# Side-chain substitutions in a nanobody against a DUF4258 protein

The starting design is a nanobody of 117 residues, modelled against a DUF4258 domain-containing protein from Rhodospirillaceae.

Target: MARRNVPTPIFPAHTKRLHALVSAHDCGFKYTFHALEEMTKADILRNDVEYVLRRATVQKVEQNQFEETWNCVGSDMDERRLEIVVVAYEREIKIKIITAWVRRP

Starting design: QVQLVESGGGLVQAGDSLRLSCAASGRTSDIDIMGWFRQAPGKERERVASIDLVFDSTDYADSVKGRFTISRDNAKRTLYLQMNTLKPEDTAVYYCAALLFSRKIYWGQGTQVTVSS

Structure prediction before any mutation:
Amino acid sequence: MARRNVPTPIFPAHTKRLHALVSAHDCGFKYTFHALEEMTKADILRNDVEYVLRRATVQKVEQNQFEETWNCVGSDMDERRLEIVVVAYEREIKIKIITAWVRRP
Amino acid sequence: QVQLVESGGGLVQAGDSLRLSCAASGRTSDIDIMGWFRQAPGKERERVASIDLVFDSTDYADSVKGRFTISRDNAKRTLYLQMNTLKPEDTAVYYCAALLFSRKIYWGQGTQVTVSS
């Protein structure tokens, strides 16, 4: 069954790049301290983040003077909705911010 | 909530070296990336060098690679830019900047570097 309320990707090229990057065997994942704090509060494991990113859609792309960030939206195996703000590099991805929504019936 | 104070600018001759400093204070634990930018008269501000505090990695504009070195004193919360083999084209106001995880950017006031022939 298709997921209800999964947003249509606004940035399909970035979404394709995201999936290729995070599915590569040699992709390095780095986490900011802030992201790790949010993961602890919500009981989100690194494996949950990686699972979500392999299936997420990029819904926002922002550029500043230092970097380009992508807001990646998806659900984990327990159907918890996550928004993950990342910076993608050649063989690494930085996880900057994680927001989790409470799932309700 | 982050304050940045630059120092070390001045007038030098081509071929000389100069070291810029940027002292950071306030909520410095929120800083994700620090960097140096410059703006020459009539030009857009451009990134010169940056250091990513999460990856412990540096990045440089092509025009300064091999001549400039960015570094940080972990204990003193100070960012440095060592500028060697200066050229007249390096003449600009140099700005220190800090990117926080929230994507907010704080800027210093800038320090003038002038390189004469």
């Amino acid at each position: 069954m298709a997921r209800r309320n999964v947003p249509t990707p606004i940035f399909p090229a970035h979404t394709k790049r995201l999936h290729a990057l995070v599915s590569a065997h040699d992709c390095g994942f780095k986490y900011t301290f802030h992201a790790l704090e949010e993961m602890t509060k919500a009981d989100i494991l690194r494996n949950d983040v990686e699972y979500v990113l392999r299936r997420a859609t990029v819904q926002k792309v922002e550029q500043n003077q230092f970097e380009e960030t992508w807001n990646c939206v998806g659900s984990d195996m327990d159907e918890r909705r996550l928004e993950i703000v990342v910076v993608a590099y050649e063989r690494e991805i930085k996880i900057k911010i994680i927001t989790a929504w409470v799932r309700r019936p | 909530q982050v304050q940045l104070v630059e120092s070390g600018g001045g007038l030098v001759q081509a071929g000389d070296s100069l070291r810029l400093s940027c002292a950071a204070s306030g909520r410095t634990s929120d800083i994700d990336i620090m960097g140096w930018f410059r703006q020459a008269p009539g030009k857009e501000r451009e990134r010169v060098a940056s250091i990513d505090l999460v990856f412990d990695s540096t990045d440089y504009a092509d025009s300064v690679k091999g001549r400039f070195t960015i570094s940080r004193d972990n204990a003193k919360r100070t960012l440095y830019l060592q500028m060697n083999t200066l050229k007249p084209e390096d003449t600009a106001v140099y700005y220190c900047a800090a990117l926080l995880f929230s994507r907010k950017i704080y800027w210093g006031q800038g320090t003038q570097v002038t390189v004469s022939s």

Numbering runs sequentially along each chain, not by an antibody scheme. All structures and binding effects here are computed estimates that experiments would have to confirm.

The binder gathers Ile33, Phe37, Ser50, Ala97, Leu99 and Ile105 around Phe66, on a target loop. Its Asp32 and Asp52 pair with lysines on a target strand, and its Phe55 lies nearby. From CDR3, Phe101 meets the target's helical His34 and Arg103 reaches the target's strands.

Each mutant carries one substitution in the binder and is compared with the reference, the best design so far.

## Leu99 to Ile

Leu99, in CDR3, rests against target Phe66 and Glu67. How does isoleucine here alter the interaction with the target?

Prediction: The interaction is greatly diminished. The mutant has no reliable placement on the target. Isoleucine is as hydrophobic as leucine but branches closer to the backbone, so shape is the likely problem.

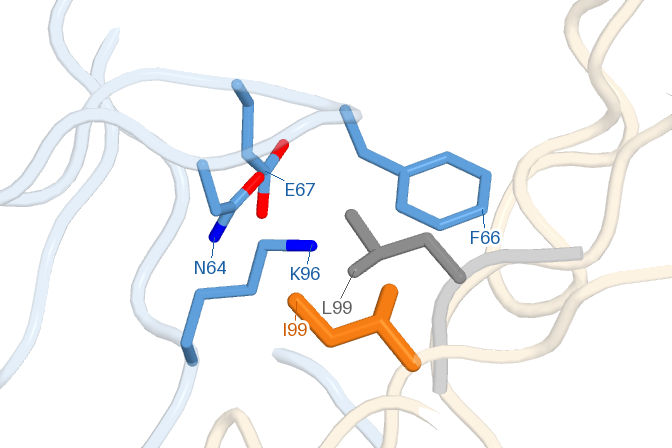
Leu99 to Ile near target Phe66 and Glu67, with the old side chain gray, the new one orange and target residues blue, as in all close-ups. The close-ups each come from a single predicted structure, whose polar contacts are dashed; only those that persist from model to model count as bonds in the text.

## Phe55 to Trp

Phe55, in CDR2, lies against target Lys30, Tyr89 and Lys94. Would ordering the tryptophan mutant give a better binder?

Prediction: No, an equivalent one. Tryptophan keeps those partners and adds target Lys96, while binder Asp32 loses its salt bridge to target Lys94 and binder Asp52 gains one to target Lys96. The larger ring seems to fit without net benefit.

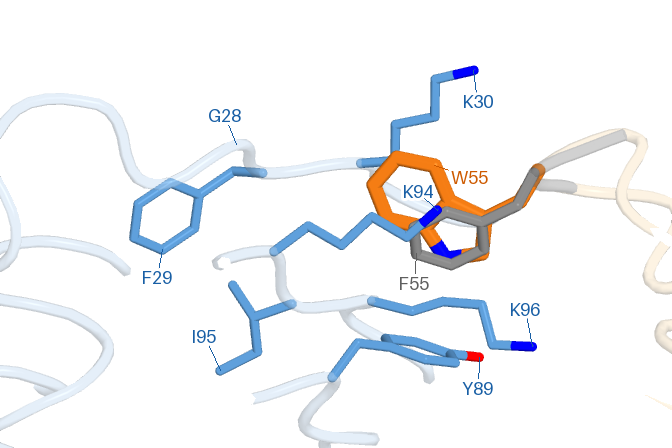
Phe55 to Trp beside target Lys30, Tyr89, Lys94 and Lys96.

## Arg103 to Asp

Arg103, in CDR3, forms a salt bridge with target Glu62, hydrogen-bonds to target Asn71 and touches target Val85. Does aspartate make this a better binder?

Prediction: No, a far worse one. No convincing complex emerges. Aspartate probably lacks the reach for these partners, and it brings negative charge toward a glutamate.

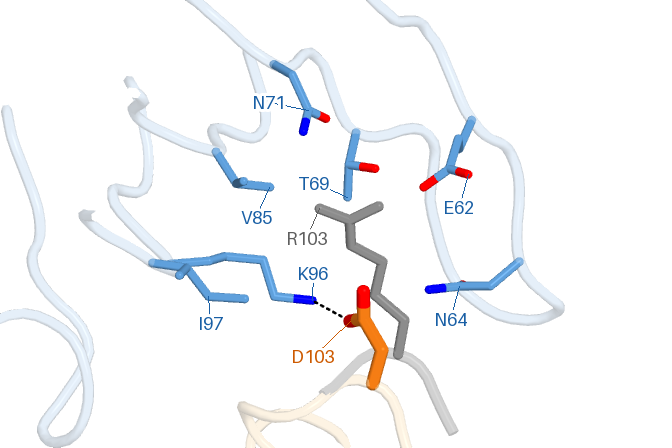
Arg103 to Asp near target Glu62, Asn71 and Val85.

## Leu100 to Trp

Leu100, in CDR3, only grazes target Lys96. How does tryptophan change affinity?

Prediction: It probably leaves it unchanged. The new ring finds no lasting contact with the target, which suggests that this position contributes little to the interface.

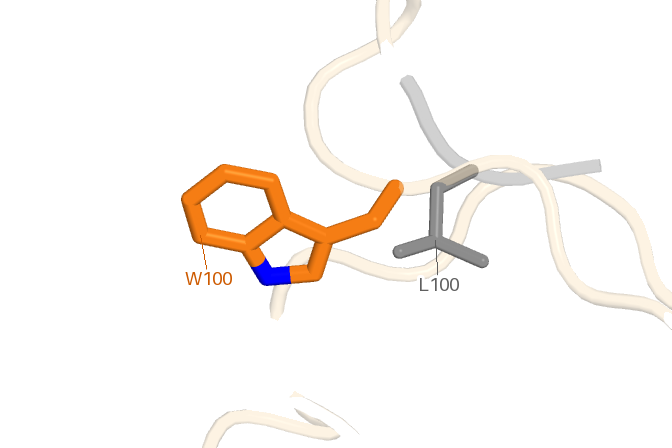
Leu100 to Trp, with no target residue near enough to draw.

## Ile33 to Phe

Ile33, in CDR1, sits against target Phe66. What does phenylalanine do to the interaction?

Prediction: The interaction is diminished, and the binder's placement becomes uncertain. Two aromatic rings can pack well together, but the space beside target Phe66 may be too tight for another.

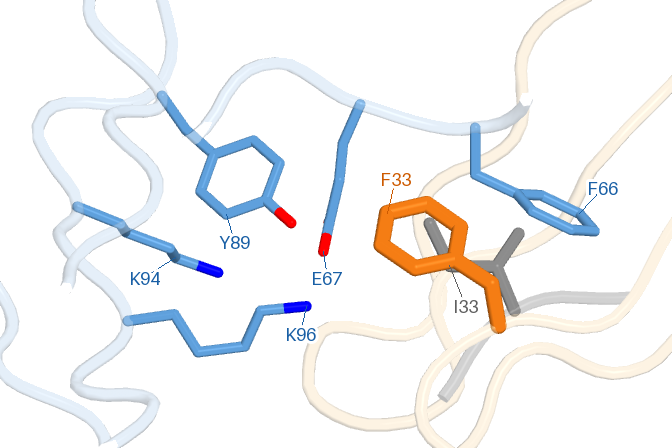
Ile33 to Phe near target Phe66 and Glu67.

## Phe101 to Asp

Phe101, in CDR3, leans on target His34. Is the aspartate mutant worth ordering as a better binder?

Prediction: No, it is a worse binder. Aspartate touches target Thr32 and His34 and hydrogen-bonds to the histidine's backbone. That bond apparently cannot repay the loss of a broad ring and the cost of taking a charge partly out of water.

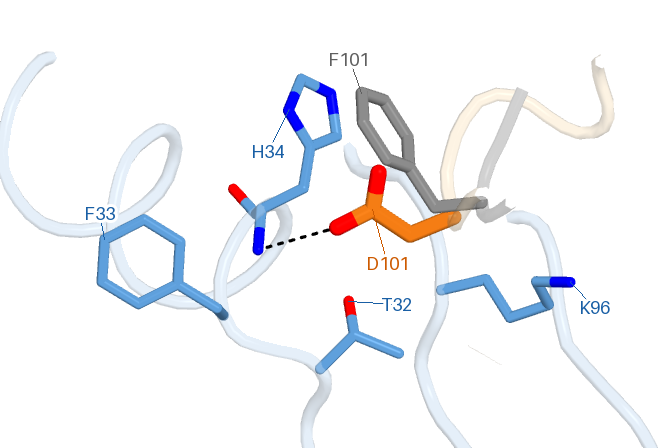
Phe101 to Asp beside target Thr32 and His34.

## Ile105 to Leu

Ile105, in CDR3, lies along target Asn64, Gln65 and Phe66. Does leucine make the binder better?

Prediction: No, it makes it worse. Leucine keeps target Gln65 and Phe66 but loses Asn64. Isoleucine's branching seems to follow this loop more closely.

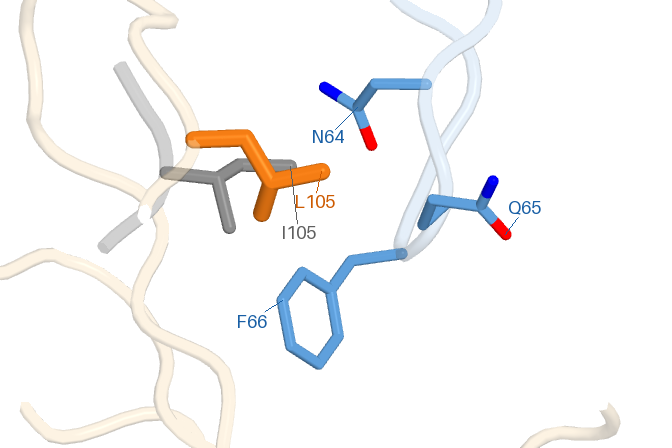
Ile105 to Leu against target Asn64, Gln65 and Phe66.

## Ile105 to Lys

The reference still has isoleucine along the target loop from Asn64 to Phe66. How does lysine change affinity?

Prediction: It probably lowers it sharply. The binder no longer settles into a credible position. Lysine likely sacrifices compact nonpolar packing and puts a charge beside residues that cannot neutralize it.

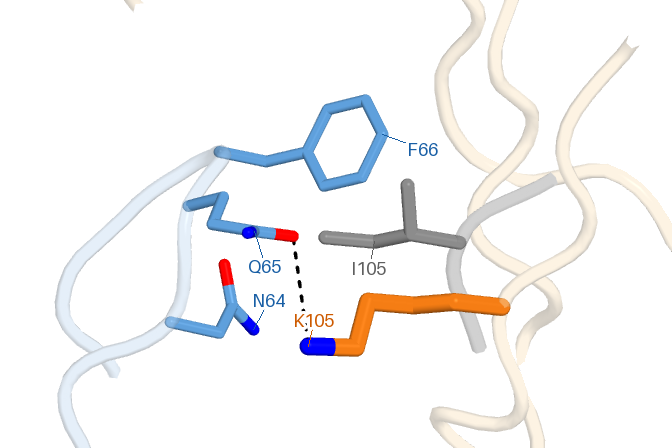
Ile105 to Lys near target Asn64, Gln65 and Phe66.

## Asp52 to Ala

Asp52, in CDR2, forms a salt bridge with target Lys94 but also lies near the like charge of target Glu67. How does alanine alter the interaction?

Prediction: The interaction is diminished. Alanine scarcely reaches target Lys94. The lost attraction appears to matter more than any repulsion relieved.

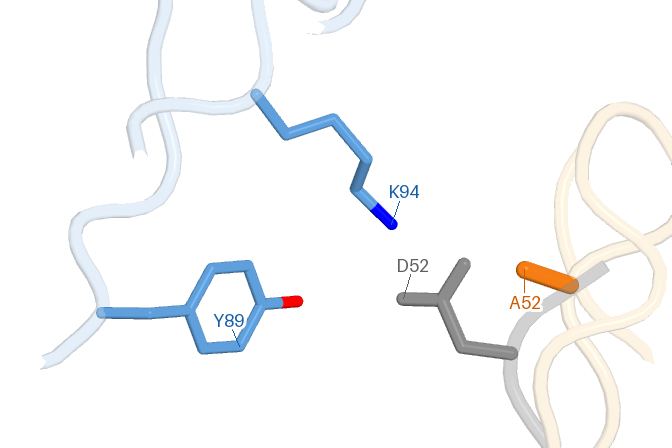
Asp52 to Ala beside target Tyr89 and Lys94.

## Ile105 to Gln

Ile105 covers target Asn64 and Gln65, both polar, as well as Phe66. Would ordering glutamine here give a better binder?

Prediction: No, a worse one. Of those partners only Phe66 remains. The binder shifts, rearranging its salt bridges, and its Ser50 leaves target Phe66. As with leucine and lysine, the likely loss is isoleucine's close fit.

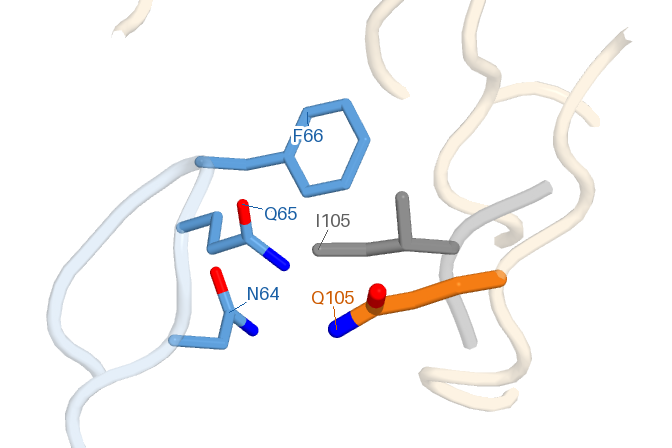
Ile105 to Gln near target Asn64, Gln65 and Phe66.

## Ile33 to Leu

The reference retains Ile33 against target Phe66. Does leucine make a better binder?

Prediction: No, it is about the same. Leucine preserves the contact. Read alongside the phenylalanine mutant, this suggests that size matters more here than branching.

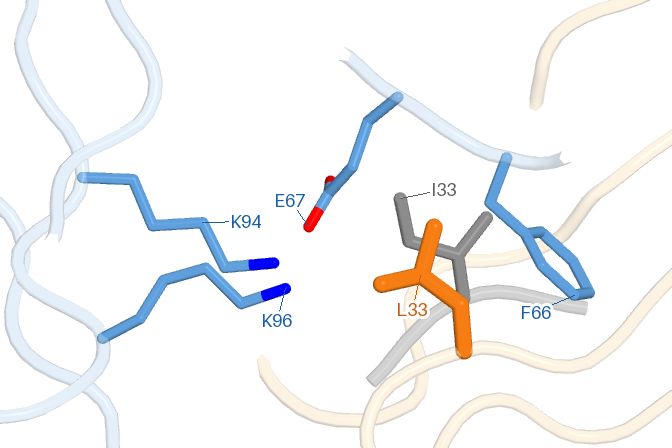
Ile33 to Leu beside target Phe66 and Glu67.

## Gly35 to Ala

Gly35, in CDR1, is only just in contact with target Phe66. What does an added methyl group do to affinity?

Prediction: It probably lowers it. Alanine does meet target Phe66, but binder Ser50 loses that ring and binder Ile105 loses target Gln65. The methyl may take up room that the loop needs to seat fully.

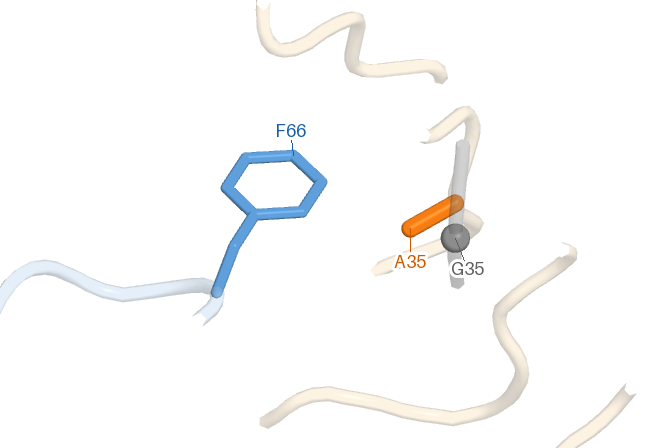
Gly35 to Ala next to target Phe66.

## Phe55 to Leu

Phe55 still contacts target Lys30, Tyr89 and Lys94. How does leucine alter the interaction?

Prediction: It leaves the interaction essentially unaltered. Leucine keeps target Lys30 and Tyr89 but loses Lys94, and several salt bridges elsewhere rearrange. An aromatic ring appears dispensable at this position.

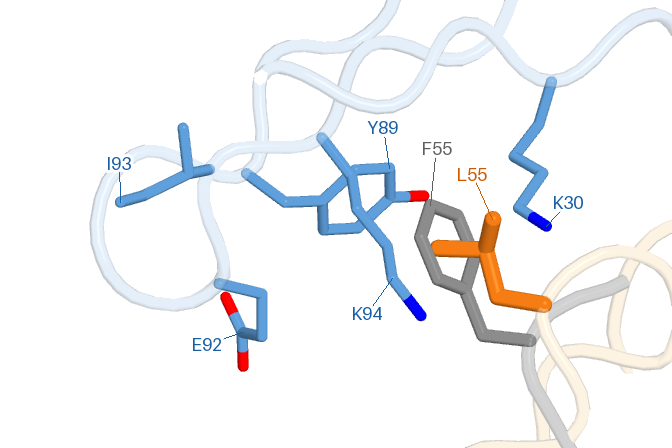
Phe55 to Leu near target Lys30, Tyr89 and Lys94.

## Phe55 to Met

The same phenylalanine faces target Tyr89 and the side chains of target Lys30 and Lys94. Would ordering methionine give a better binder?

Prediction: Yes, a better binder, and this mutant becomes the reference. Methionine keeps those partners and adds target Lys96. Binder Asp52 switches from target Lys94 to Lys96, while binder Asp32 and Arg103 lose their salt bridges to target Lys94 and Glu62, respectively.

Tryptophan also reaches target Lys96 without a predicted gain, so that contact alone is no explanation. A flexible, unbranched chain may fit among the lysines' hydrocarbon stems better than a ring or leucine does.

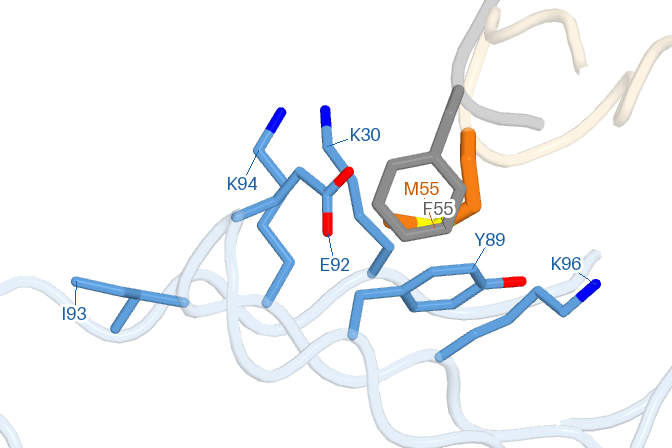
Phe55 to Met among target Lys30, Tyr89, Lys94 and Lys96.

## Arg103 to Asn

In the reference, which now carries Met55, Arg103 pairs with target Glu67 and touches target Ile98. Does asparagine make this a better binder?

Prediction: No, a far worse one, with no dependable binding position. Since neutral asparagine fares badly just as aspartate does, the common cause is probably the loss of arginine's length and positive charge.

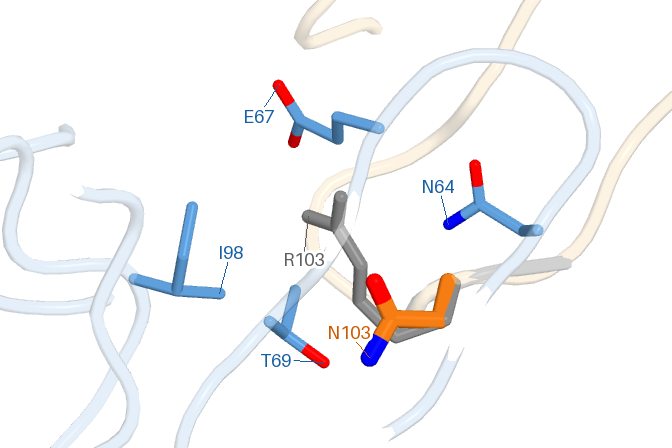
Arg103 to Asn, overlaid on the earlier design's pose, near target Glu67 and Ile98.

## Ser50 to Asp

Ser50, in CDR2, touches target Phe66. How does aspartate change affinity?

Prediction: It probably lowers it greatly. The modelled complex becomes unreliable. A carboxylate is larger than serine's hydroxyl and costly to bury, so it likely suits the surroundings of a nonpolar ring poorly.

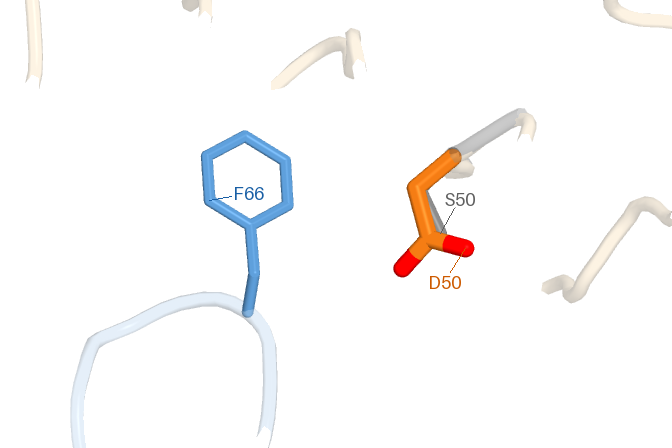
Ser50 to Asp, overlaid on the earlier design's pose, beside target Phe66.

## Ile33 to Phe, with Met55 present

Ile33 now contacts target Glu67 as well as Phe66. How does phenylalanine alter the interaction in this setting?

Prediction: The interaction is greatly diminished. Once again the binder cannot be placed with confidence, consistent with too little room for a ring in either background.

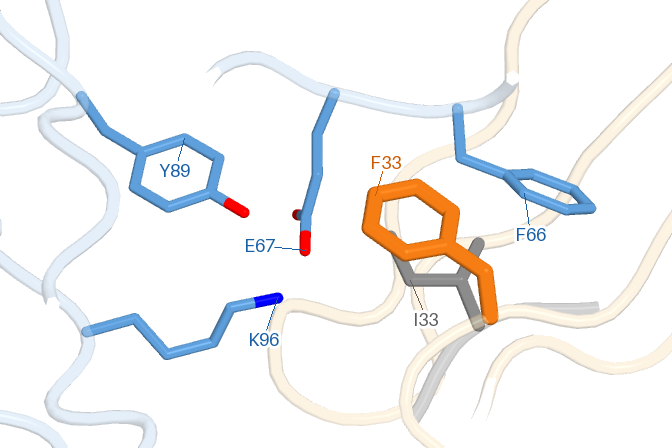
Ile33 to Phe near target Phe66, Glu67 and Tyr89.

## Met55 to Glu

Met55 lies against target Lys30, Tyr89, Lys94 and Lys96. Would ordering glutamate, opposite in charge to those lysines, give a better binder?

Prediction: No, a far worse one. Glutamate loses methionine's packing and ends up near target Glu92, while binder Asp52 loses a hydrogen bond to target Tyr89. The patch seems to favor nonpolar contact despite its lysines, and repulsion from Glu92 may add to the cost.

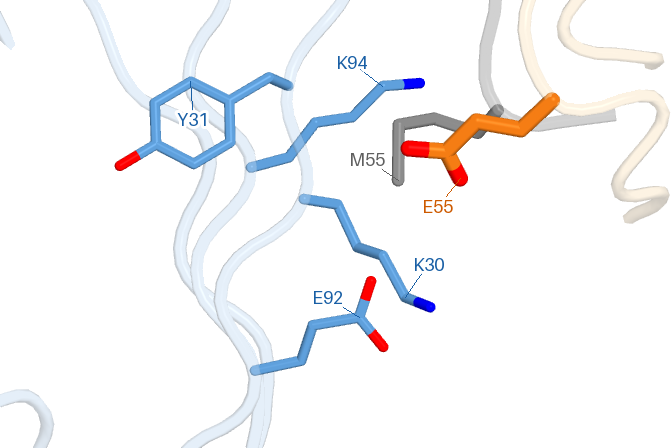
Met55 to Glu, with the old binder overlaid on the new pose, near target Lys30, Glu92 and Lys94.

## Phe101 to Tyr

In the reference, Phe101 contacts target Thr32 and His34. Does tyrosine make a better binder?

Prediction: Yes, it does, and this mutant becomes the reference. Tyrosine keeps target His34 and trades Thr32 for Ile97. Binder Asp52 returns to target Lys94, and binder Val54 moves onto target Lys30 and Lys94. Unlike aspartate, tyrosine retains the ring, and its extra reach may improve the fit. No hydrogen bond from its hydroxyl appears, so the cause is uncertain.

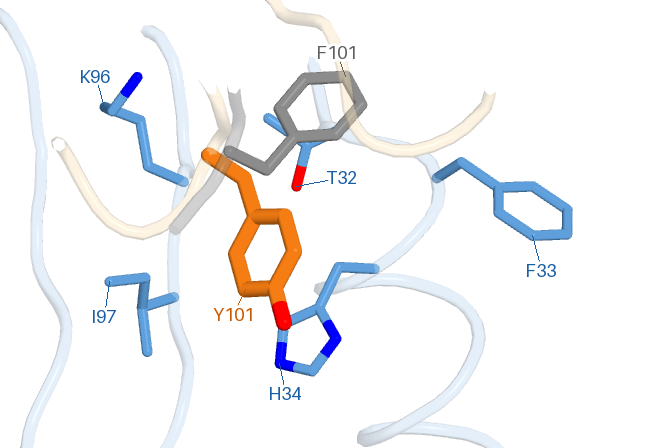
Phe101 to Tyr beside target Thr32, His34 and Ile97.

## The final design

The best design carries Phe55 to Met and Phe101 to Tyr. It is predicted to bind far better than the starting design, and its interface is modelled with confidence.

Final sequence: QVQLVESGGGLVQAGDSLRLSCAASGRTSDIDIMGWFRQAPGKERERVASIDLVMDSTDYADSVKGRFTISRDNAKRTLYLQMNTLKPEDTAVYYCAALLYSRKIYWGQGTQVTVSS

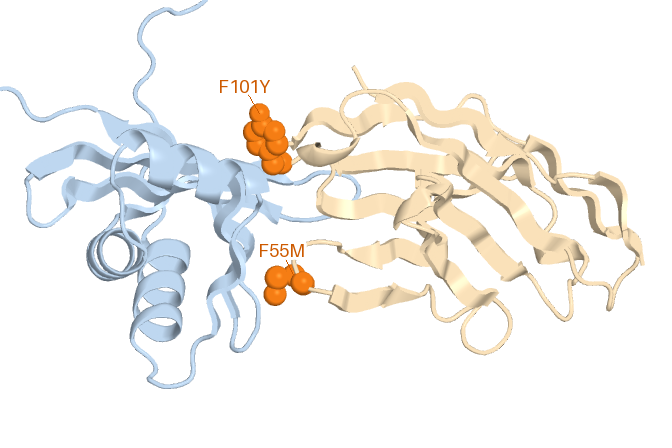
The final complex, with the target pale blue, the binder pale orange and the side chains that differ from the start as orange spheres.

## What the target wants from a binder

The predictions favor a closely fitted, uncharged cradle for target Phe66: leucine at binder position 99, isoleucine at 105, isoleucine or leucine at 33, serine at 50 and glycine at 35. Binder Phe37, Ala97 and Trp107 also meet this loop but are untested. Avoid extra bulk at 33 or 35, charge at 50 or 105, glutamine at 105, and swaps between leucine and isoleucine at 99 or 105.

Away from the cradle, they favor an uncharged, largely nonpolar side chain at binder position 55, best of all methionine, against target Lys30, Tyr89 and Lys94. Against target His34 they favor an aromatic ring at binder position 101, preferably tyrosine. Acids are disfavored at both, and a larger residue at binder position 100 brings no predicted gain.

Charge is favored where it has a partner. Binder Asp52 pairs with the target's lysines, as does the untested Asp32. Binder position 103 favors a long, positive arginine, which in the final model reaches target Glu62, Thr69 and Asn71.